# Nanobody variants against an Enterobacterales helix-turn-helix transcriptional regulator

Target sequence: MDKKYKIIRAREVMNLIGFRARSSFDYFYKDPENHFPAPVNITKSRYGWVSSEVDAWLAERLEARGRNNPGKDA

Starting nanobody (numbered sequentially, not by an antibody scheme): QVQLVESGGGLVQAGDSLTLSCAASGRTSSIRAAGWFRQHPGKEREFVASIIVLSGITYYADSVKGRFTISRDDVKNMVYLQMNSLKPEDTAVYYCAALARAPGGSDGGLEVYWGQGTQVTVSS

Predicted complex (target, then binder):
Amino acid sequence: MDKKYKIIRAREVMNLIGFRARSSFDYFYKDPENHFPAPVNITKSRYGWVSSEVDAWLAERLEARGRNNPGKDA
Amino acid sequence: QVQLVESGGGLVQAGDSLTLSCAASGRTSSIRAAGWFRQHPGKEREFVASIIVLSGITYYADSVKGRFTISRDDVKNMVYLQMNSLKPEDTAVYYCAALARAPGGSDGGLEVYWGQGTQVTVSS
């Protein structure tokens, strides 16, 4: 339980979801259409992401792309 | 480009176990998540299980929790679905899927790649 709330920083998130450029990742997670988890503050000046939320987002993206079809967004 | 080939399907009796395998090839280092879906006759494809490549975290549909286990062999680029306590309701074509970064695509270009499916039939 406690280990599921690990906070990971941007570089680790980028590795997990396949980004190479920080600016591309910044635009991505801030775009509400991507439904990416919001960051959390570790301190006043440091932030990261809950690792279990990032894992869940990846799973949901696979699920959504696998279940359904696009026609609506085209 | 990722190619996926399923194997291990077949005809079994209710209560039996069966292991499905999915061999991944091509740009396998681009895979971020992998999973299994199934399609019952006349129905839409539905989620069964997934595994996040780097963290190893797994997810399951409620209908298979406790009976099915997804796992992965990183060295062999294999994804497995161990199916225990099979029921006639598990009869379906099972598809392997991978969420991977598309070749030549920009950052965040995640695409889903599919195998051609393997039939599992569970008789009572």
């Amino acid at each position: 339980m406690d280990k599921k709330y690990k906070i990971i920083r941007a570089r680790e998130v980028m590795n997990l979801i396949g980004f190479r450029a920080r600016s591309s990742f910044d635009y991505f997670y801030k775009d509400p259409e991507n439904h990416f988890p919001a960051p959390v503050n570790i301190t006043k000046s440091r932030y990261g992401w809950v690792s279990s939320e990032v894992d869940a987002w990846l799973a949901e993206r696979l699920e959504a792309r696998g279940r359904n079809n696009p026609g609506k967004d085209a | 480009q990722v190619q996926l080939v399923e194997s291990g399907g077949g005809l079994v009796q209710a209560g039996d176990s069966l292991t499905l395998s999915c061999a991944a090839s091509g740009r396998t280092s681009s895979i971020r998540a992998a999973g299994w879906f199934r399609q019952h006759p006349g129905k839409e494809r539905e989620f069964v299980a997934s595994i996040i490549v780097l963290s190893g975290i797994t997810y399951y549909a409620d209908s298979v929790k406790g009976r099915f286990t997804i796992s992965r062999d990183d060295v062999k680029n294999m994804v497995y679905l161990q199916m225990n306590s099979l029921k006639p309701e598990d009869t379906a074509v099972y598809y392997c899927a991978a969420l991977a970064r598309a070749p030549g695509g920009s950052d965040g270009g995640l695409e889903v790649y599919w195998g051609q499916g393997t039939q599992v039939t569970v008789s009572s």

The structures and binding effects described here are computed predictions, not measurements.

## 1. Ser50Trp + Asp107Trp + Leu110Trp

This variant is expected to be a much weaker binder than the starting sequence. No reliable pose emerges. In the starting CDR3, Asp107 hydrogen-bonds to the target backbone at Arg20 and Ala21, and Leu110 rests on target Trp57; Ser50 in CDR2 only grazes the target. The added bulk may not fit, but no single tryptophan can be blamed.

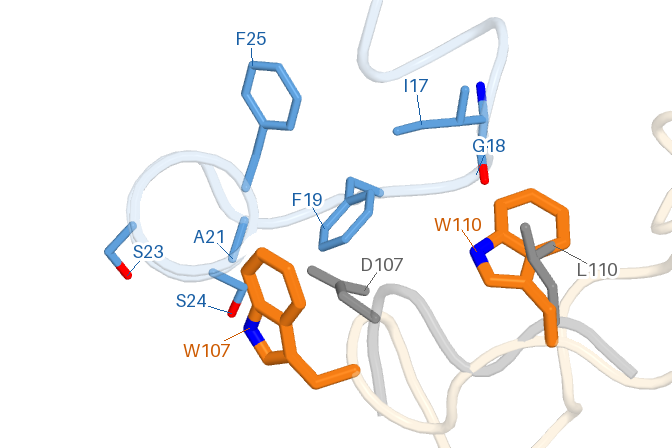
Leu110Trp and Asp107Trp overlaid on the earlier pose near target Ile17, Phe19 and Ser24, with old side chains gray, new ones orange and target residues blue. Only one of the repeated predictions is pictured each time, with dashes for its possible hydrogen bonds; the discussion ignores those that don't recur across predictions.

## 2. Ser106Asp

This CDR3 mutation is predicted to improve binding. The serine has no steady contact, whereas aspartate hydrogen-bonds to target Ser24 and the backbone of Arg20 and Ala21, and packs against Phe19. A short carboxylate plausibly suits the hydrogen-bond donors of this target loop. Although binder Asp107 loses some packing, the variant becomes the parent sequence.

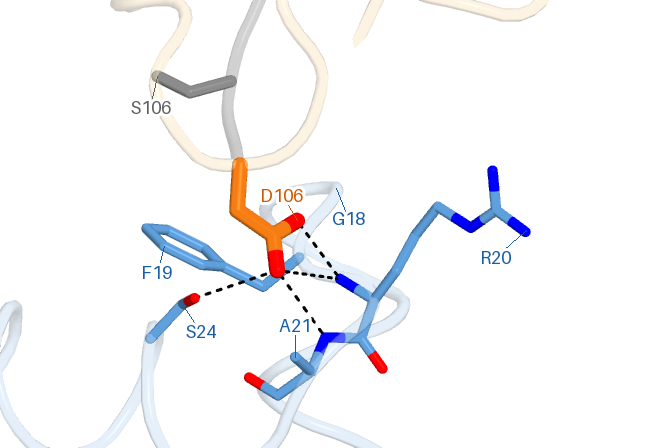
Ser106Asp with target Phe19, Arg20, Ala21 and Ser24.

## 3. Arg32Gly

Removing this CDR1 side chain is predicted to impair binding severely. Arginine hydrogen-bonds to the backbone of target Asn15 and lies against Ile17 and Gly18, while glycine only brushes Leu16 and Leu58. Binder Tyr59 and Asp106 also lose hydrogen bonds, suggesting that the arginine steadies the wider interface.

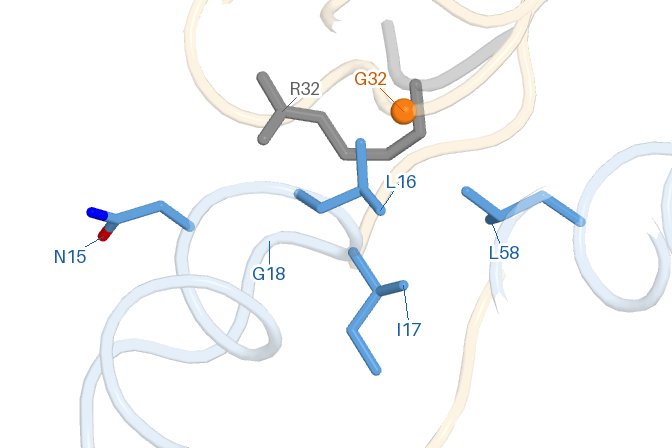
Arg32Gly with target Asn15, Leu16, Ile17, Gly18 and Leu58.

## 4. Ala97Gly + Leu99Gln

A weaker binder is expected from this CDR3 pair. Leu99 packs against target Leu58, Arg61 and Leu62. Glutamine adds hydrogen bonds to that helix's backbone but keeps only the Leu62 packing, and Gly97 gives up alanine's light touch on the same residue. Nonpolar coverage may matter more here than hydrogen bonding, though the mutations are not separated.

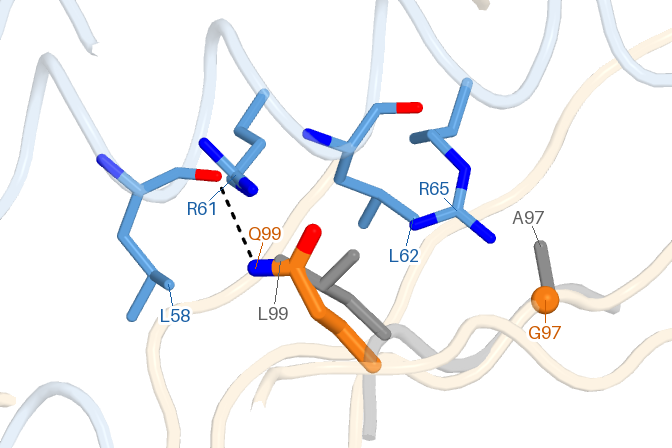
Leu99Gln and Ala97Gly with target Leu58, Arg61, Leu62 and Arg65.

## 5. Asp106Glu

Lengthening this acidic side chain is predicted to impair binding. Glutamate holds none of aspartate's contacts with target Phe19, Arg20, Ala21 and Ser24. Since the charge is unchanged, the extra methylene probably puts the carboxylate out of register.

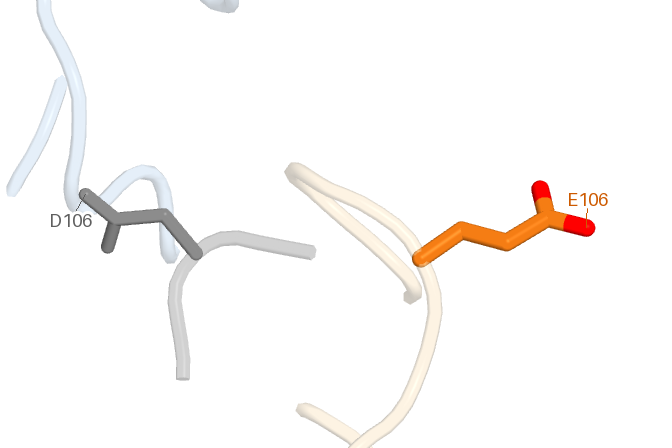
Asp106Glu, with the old binder overlaid on the new pose and no target residue close enough to draw.

## 6. Ala33Val + Gly104Trp

Together these mutations are expected to give a stronger binder. In CDR1, Val33 packs against target Leu58 and Leu62, a greasy surface that alanine scarcely reaches. In CDR3, Trp104 lies against target Arg20, where glycine has no steady contact. The pose also shifts, bringing new hydrogen bonds from binder Arg32 and Arg101 to the target backbone, so credit cannot be divided. Both mutations enter the parent sequence.

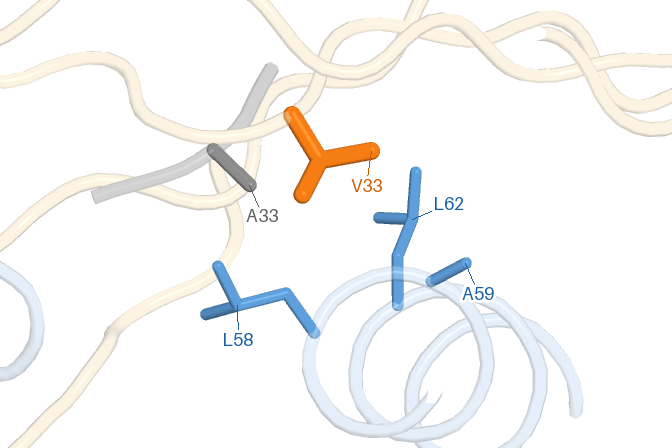
Ala33Val with target Leu58, Ala59 and Leu62.

## 7. Leu54Phe

The model predicts that this CDR2 mutation impairs binding. Phenylalanine packs against target Leu16, which leucine only skims, but binder Leu99, Arg101 and Leu110 all lose contacts. The ring may gain its local fit by nudging CDR3 out of place.

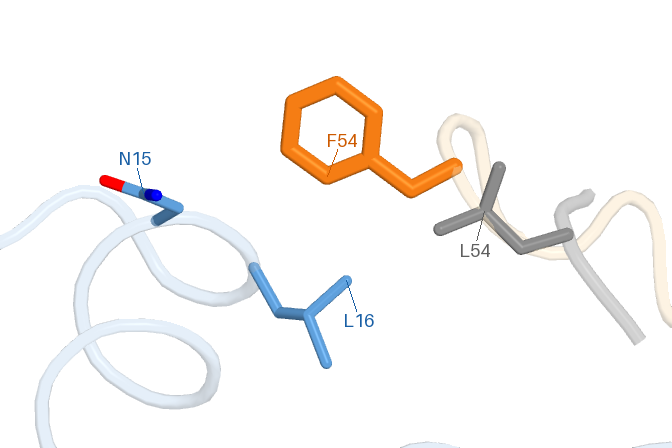
Leu54Phe with target Asn15 and Leu16.

## 8. Ala34Leu + Pro103Tyr + Gly108Pro

This combination is predicted to improve binding. In CDR3, Pro108 nestles against target Phe19, Phe28, Trp57 and Arg61, replacing a glycine that makes only glancing contact. Proline suits aromatic surfaces and may also stiffen the loop. Leu34 in CDR1 and Tyr103 in CDR3 hardly reach the target, so the contacts point to proline without isolating it. All three join the parent sequence.

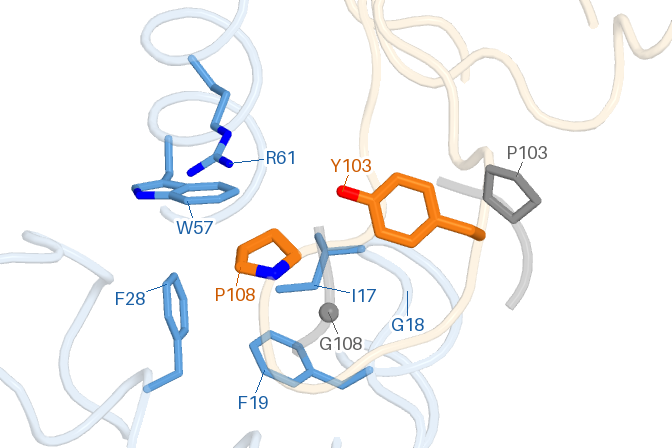
Gly108Pro and Pro103Tyr with target Gly18, Phe19, Phe28, Trp57 and Arg61.

## 9. Ile52Asn + Asp106Ser + Pro108Gly

A far weaker binder is expected here. In CDR2, Asn52 trades isoleucine's packing on target Asp55 and Ala59 for a hydrogen bond to Asp55. Ser106 loses the bond to target Ser24, and Gly108 leaves the aromatic patch, bonding instead to the backbone of target Gly18. The new hydrogen bonds apparently do not offset these combined losses.

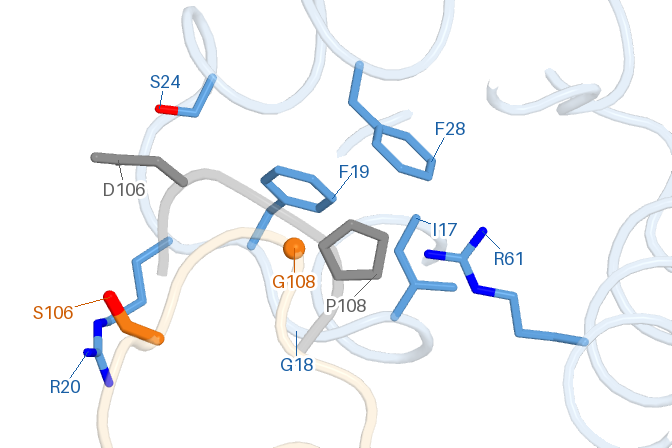
Pro108Gly and Asp106Ser with target Gly18, Phe19, Ser24, Phe28 and Arg61.

## 10. Leu34Tyr + Leu99Val + Leu110Trp

Replacing these leucines is predicted to impair binding greatly, and the complex cannot be placed with confidence. In the parent sequence, Leu34 just touches target Leu62, Leu99 covers Leu58, Arg61 and Leu62, and Leu110 sits against Ile17 and Trp57. Valine may be too short and the aromatics too large, but their effects cannot be separated.

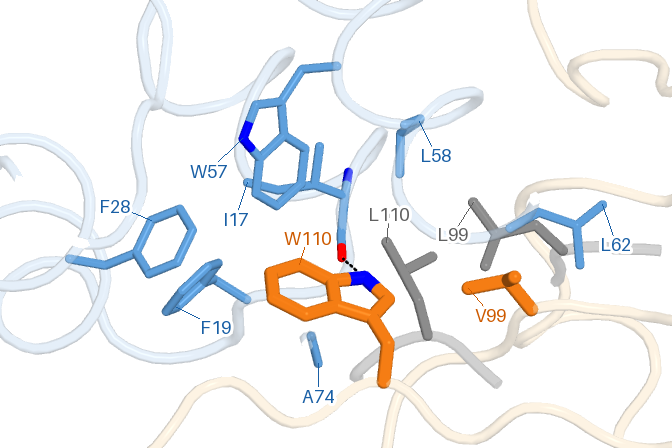
Leu110Trp and Leu99Val with target Ile17, Trp57, Leu58 and Leu62.

## 11. Val33Pro + Asp106Leu

This pair is expected to make a much weaker binder. With no dependable pose, any explanation is tentative. Proline could distort CDR1 where Val33 meets target Leu58 and Leu62, and a leucine side chain cannot reproduce Asp106's hydrogen bond to target Ser24.

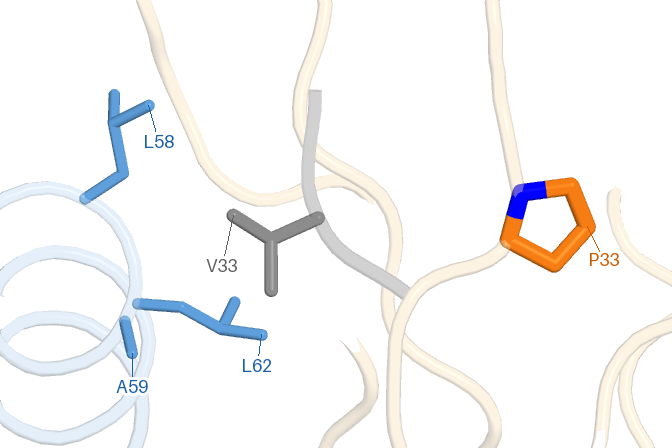
Val33Pro overlaid on the earlier pose with target Leu58, Ala59 and Leu62.

## 12. Gly105Glu

Adding a side chain at this CDR3 position is predicted to impair binding. Gly105 forms backbone-to-backbone hydrogen bonds with target Gly18 and Arg20, while glutamate makes no lasting contact. That close approach probably depends on glycine's small size or conformational freedom.

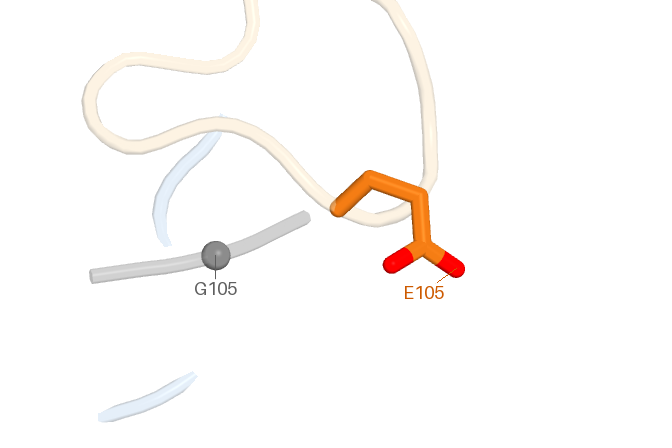
Gly105Glu, with the old binder overlaid on the new pose and no target residue within drawing range.

## 13. Arg101Phe + Gly105Tyr

These CDR3 mutations are expected to yield a considerably weaker binder. Phe101 keeps arginine's packing on target Gly18 and adds Ile17, but Tyr105 loses glycine's backbone bonds. Binder Pro108 also leaves target Phe28, and binder Gly109 loses its backbone bond to Ile17. This fits a need for glycine at 105, although Phe101 may contribute.

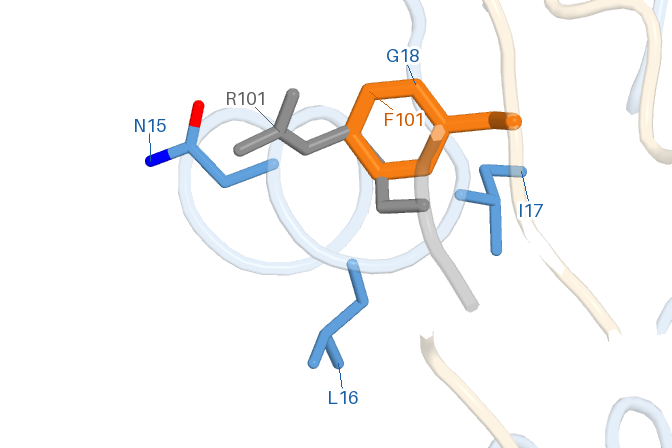
Arg101Phe with target Asn15, Leu16, Ile17 and Gly18.

## 14. Asp106Ala + Leu110Phe + Tyr113His

The prediction is that this CDR3 variant impairs binding sharply. Ala106 cannot keep the hydrogen bond to target Ser24, and His113 loses tyrosine's contact with target Ala74. Phe110 retains leucine's contacts and adds target Leu58, yet binder Arg32 loses its bonds to the Asn15 and Leu16 backbone. The larger ring may displace neighboring contacts.

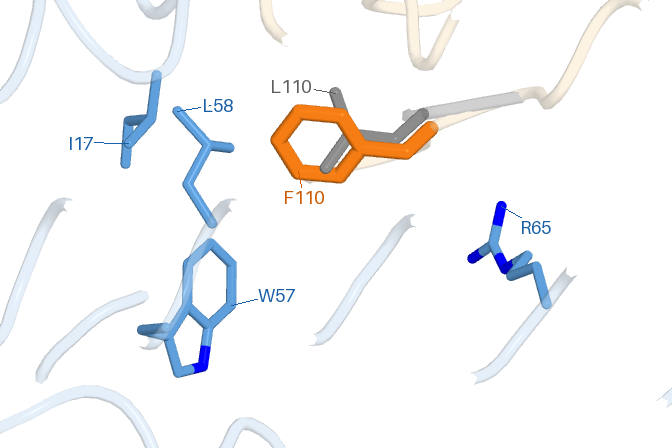
Leu110Phe, with the old binder overlaid on the new pose, beside target Ile17, Trp57, Leu58 and Arg65.

## 15. Asp107Trp

This mutation is predicted to leave binding about the same. In the current parent sequence, Asp107 only skims target Gly18 and Phe19. Tryptophan packs against target Phe28 and Asn34, and the contacts do not explain why this brings no gain. It is not carried forward, but its tolerance hints that the other mutations matter more in variant 1, albeit in a different background.

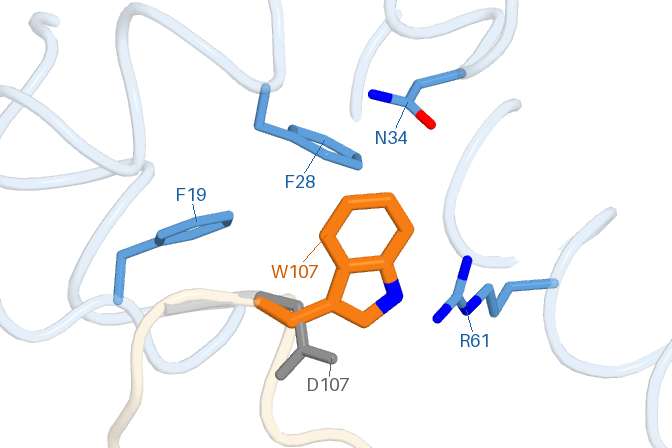
Asp107Trp with target Phe19, Phe28, Asn34 and Arg61.

## 16. Asp106Glu + Pro108Val

This variant is expected to be a weaker binder. Glu106 again finds no steady partner, while Val108 leaves proline's aromatic patch and merely brushes target Gly18. Binder Gly109 loses its bond to target Ile17 too. Hydrophobicity alone seems not to replace proline, though glutamate already carries a predicted penalty by itself in variant 5.

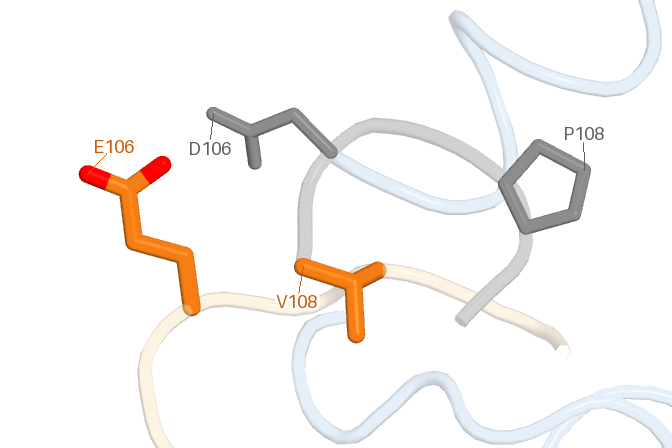
Pro108Val and Asp106Glu, with the old binder overlaid on the new pose and no target residue near enough to draw.

## 17. Glu111Trp

This single CDR3 mutation is predicted to impair binding drastically, and no trustworthy pose results. Glu111 has only marginal contact with target Arg65, so the contacts do not account for so large an effect. Lost charge attraction or a disturbed loop shape are possibilities.

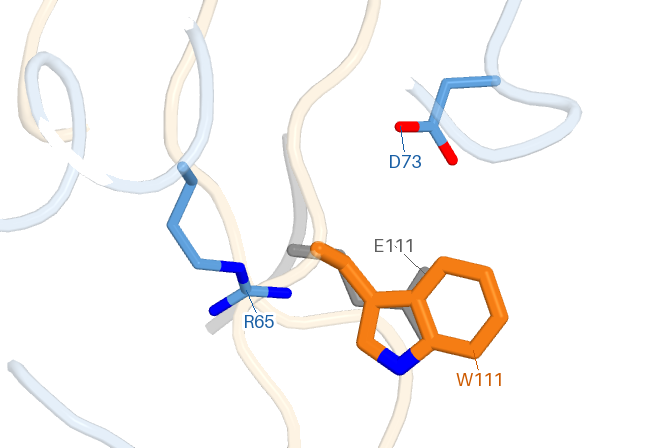
Glu111Trp overlaid on the earlier pose with target Arg65 and Asp73.

## 18. Leu110Tyr

A much weaker binder is expected from this mutation alone. Tyrosine keeps the packing on target Trp57 and reaches Arg61, but loses Ile17 and the backbone hydrogen bond to Arg65. Binder Arg32 and Leu99 also shed contacts. The site appears sized for leucine, consistent with the earlier variants carrying tryptophan or phenylalanine here.

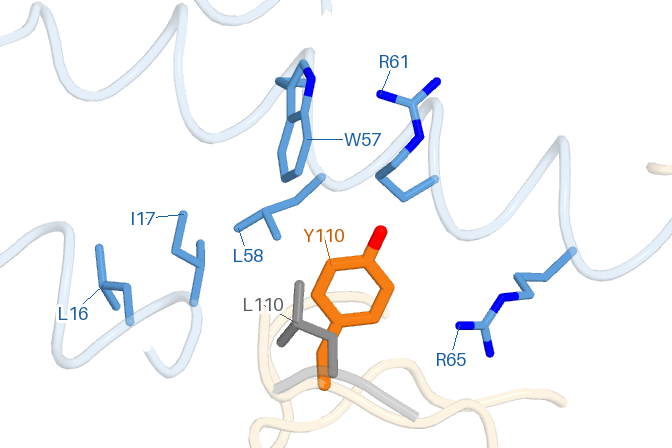
Leu110Tyr with target Ile17, Trp57, Leu58, Arg61 and Arg65.

## 19. Asp106Ser + Leu110Phe + Tyr113Leu

These CDR3 mutations are predicted to impair binding heavily. As in variant 14, Phe110 adds packing on target Leu58, while the Ser24 hydrogen bond and the Ala74 contact disappear. Phenylalanine is never tested alone, so the cost may lie in its bulk, those losses, or both.

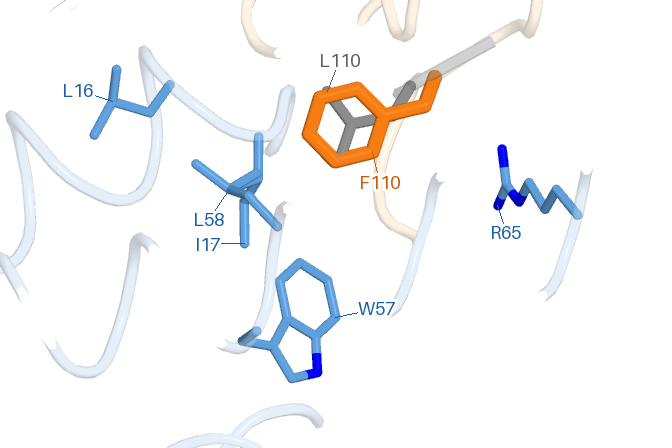
Leu110Phe with target Leu16, Ile17, Trp57, Leu58 and Arg65.

## The resulting design and what the target favors

Variant 8 is the best design overall. It carries Ala33Val + Ala34Leu + Pro103Tyr + Gly104Trp + Ser106Asp + Gly108Pro, has a confidently modelled interface, and is expected to be a much stronger binder than the starting nanobody.

Final sequence: QVQLVESGGGLVQAGDSLTLSCAASGRTSSIRVLGWFRQHPGKEREFVASIIVLSGITYYADSVKGRFTISRDDVKNMVYLQMNSLKPEDTAVYYCAALARAYWGDDPGLEVYWGQGTQVTVSS

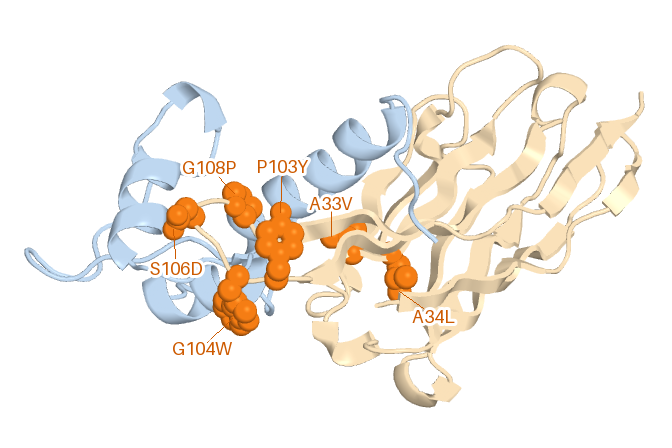
The whole final complex, with the target pale blue, the binder pale orange and side chains that differ from the start as orange spheres.

Along the target helix from Asp55 to Gly66, the predictions favor moderately sized aliphatic side chains: binder Val33, Ile52, Leu99 and Leu110. Framework Phe37, Phe47 and Trp114 extend this surface but are untested. Binder Pro108 fits the adjoining patch of target Phe19, Phe28 and Trp57.

Across target Asn15 to Ser24, they favor precise hydrogen bonding: the long Arg32 side chain reaching the target backbone, glycine at binder position 105 for close backbone pairing, and a short aspartate at 106 for target Ser24. Binder Trp104 adds packing alongside, and position 107 tolerates bulk without predicted benefit.

The predictions argue against aromatics at binder positions 54 and 110, tryptophan at 111, a side chain at 105, glutamate at 106 and removal of Arg32. Less directly, they discourage polar replacements at 52 and 99 and loss of Pro108. An added contact is a poor guide when established ones are lost with it.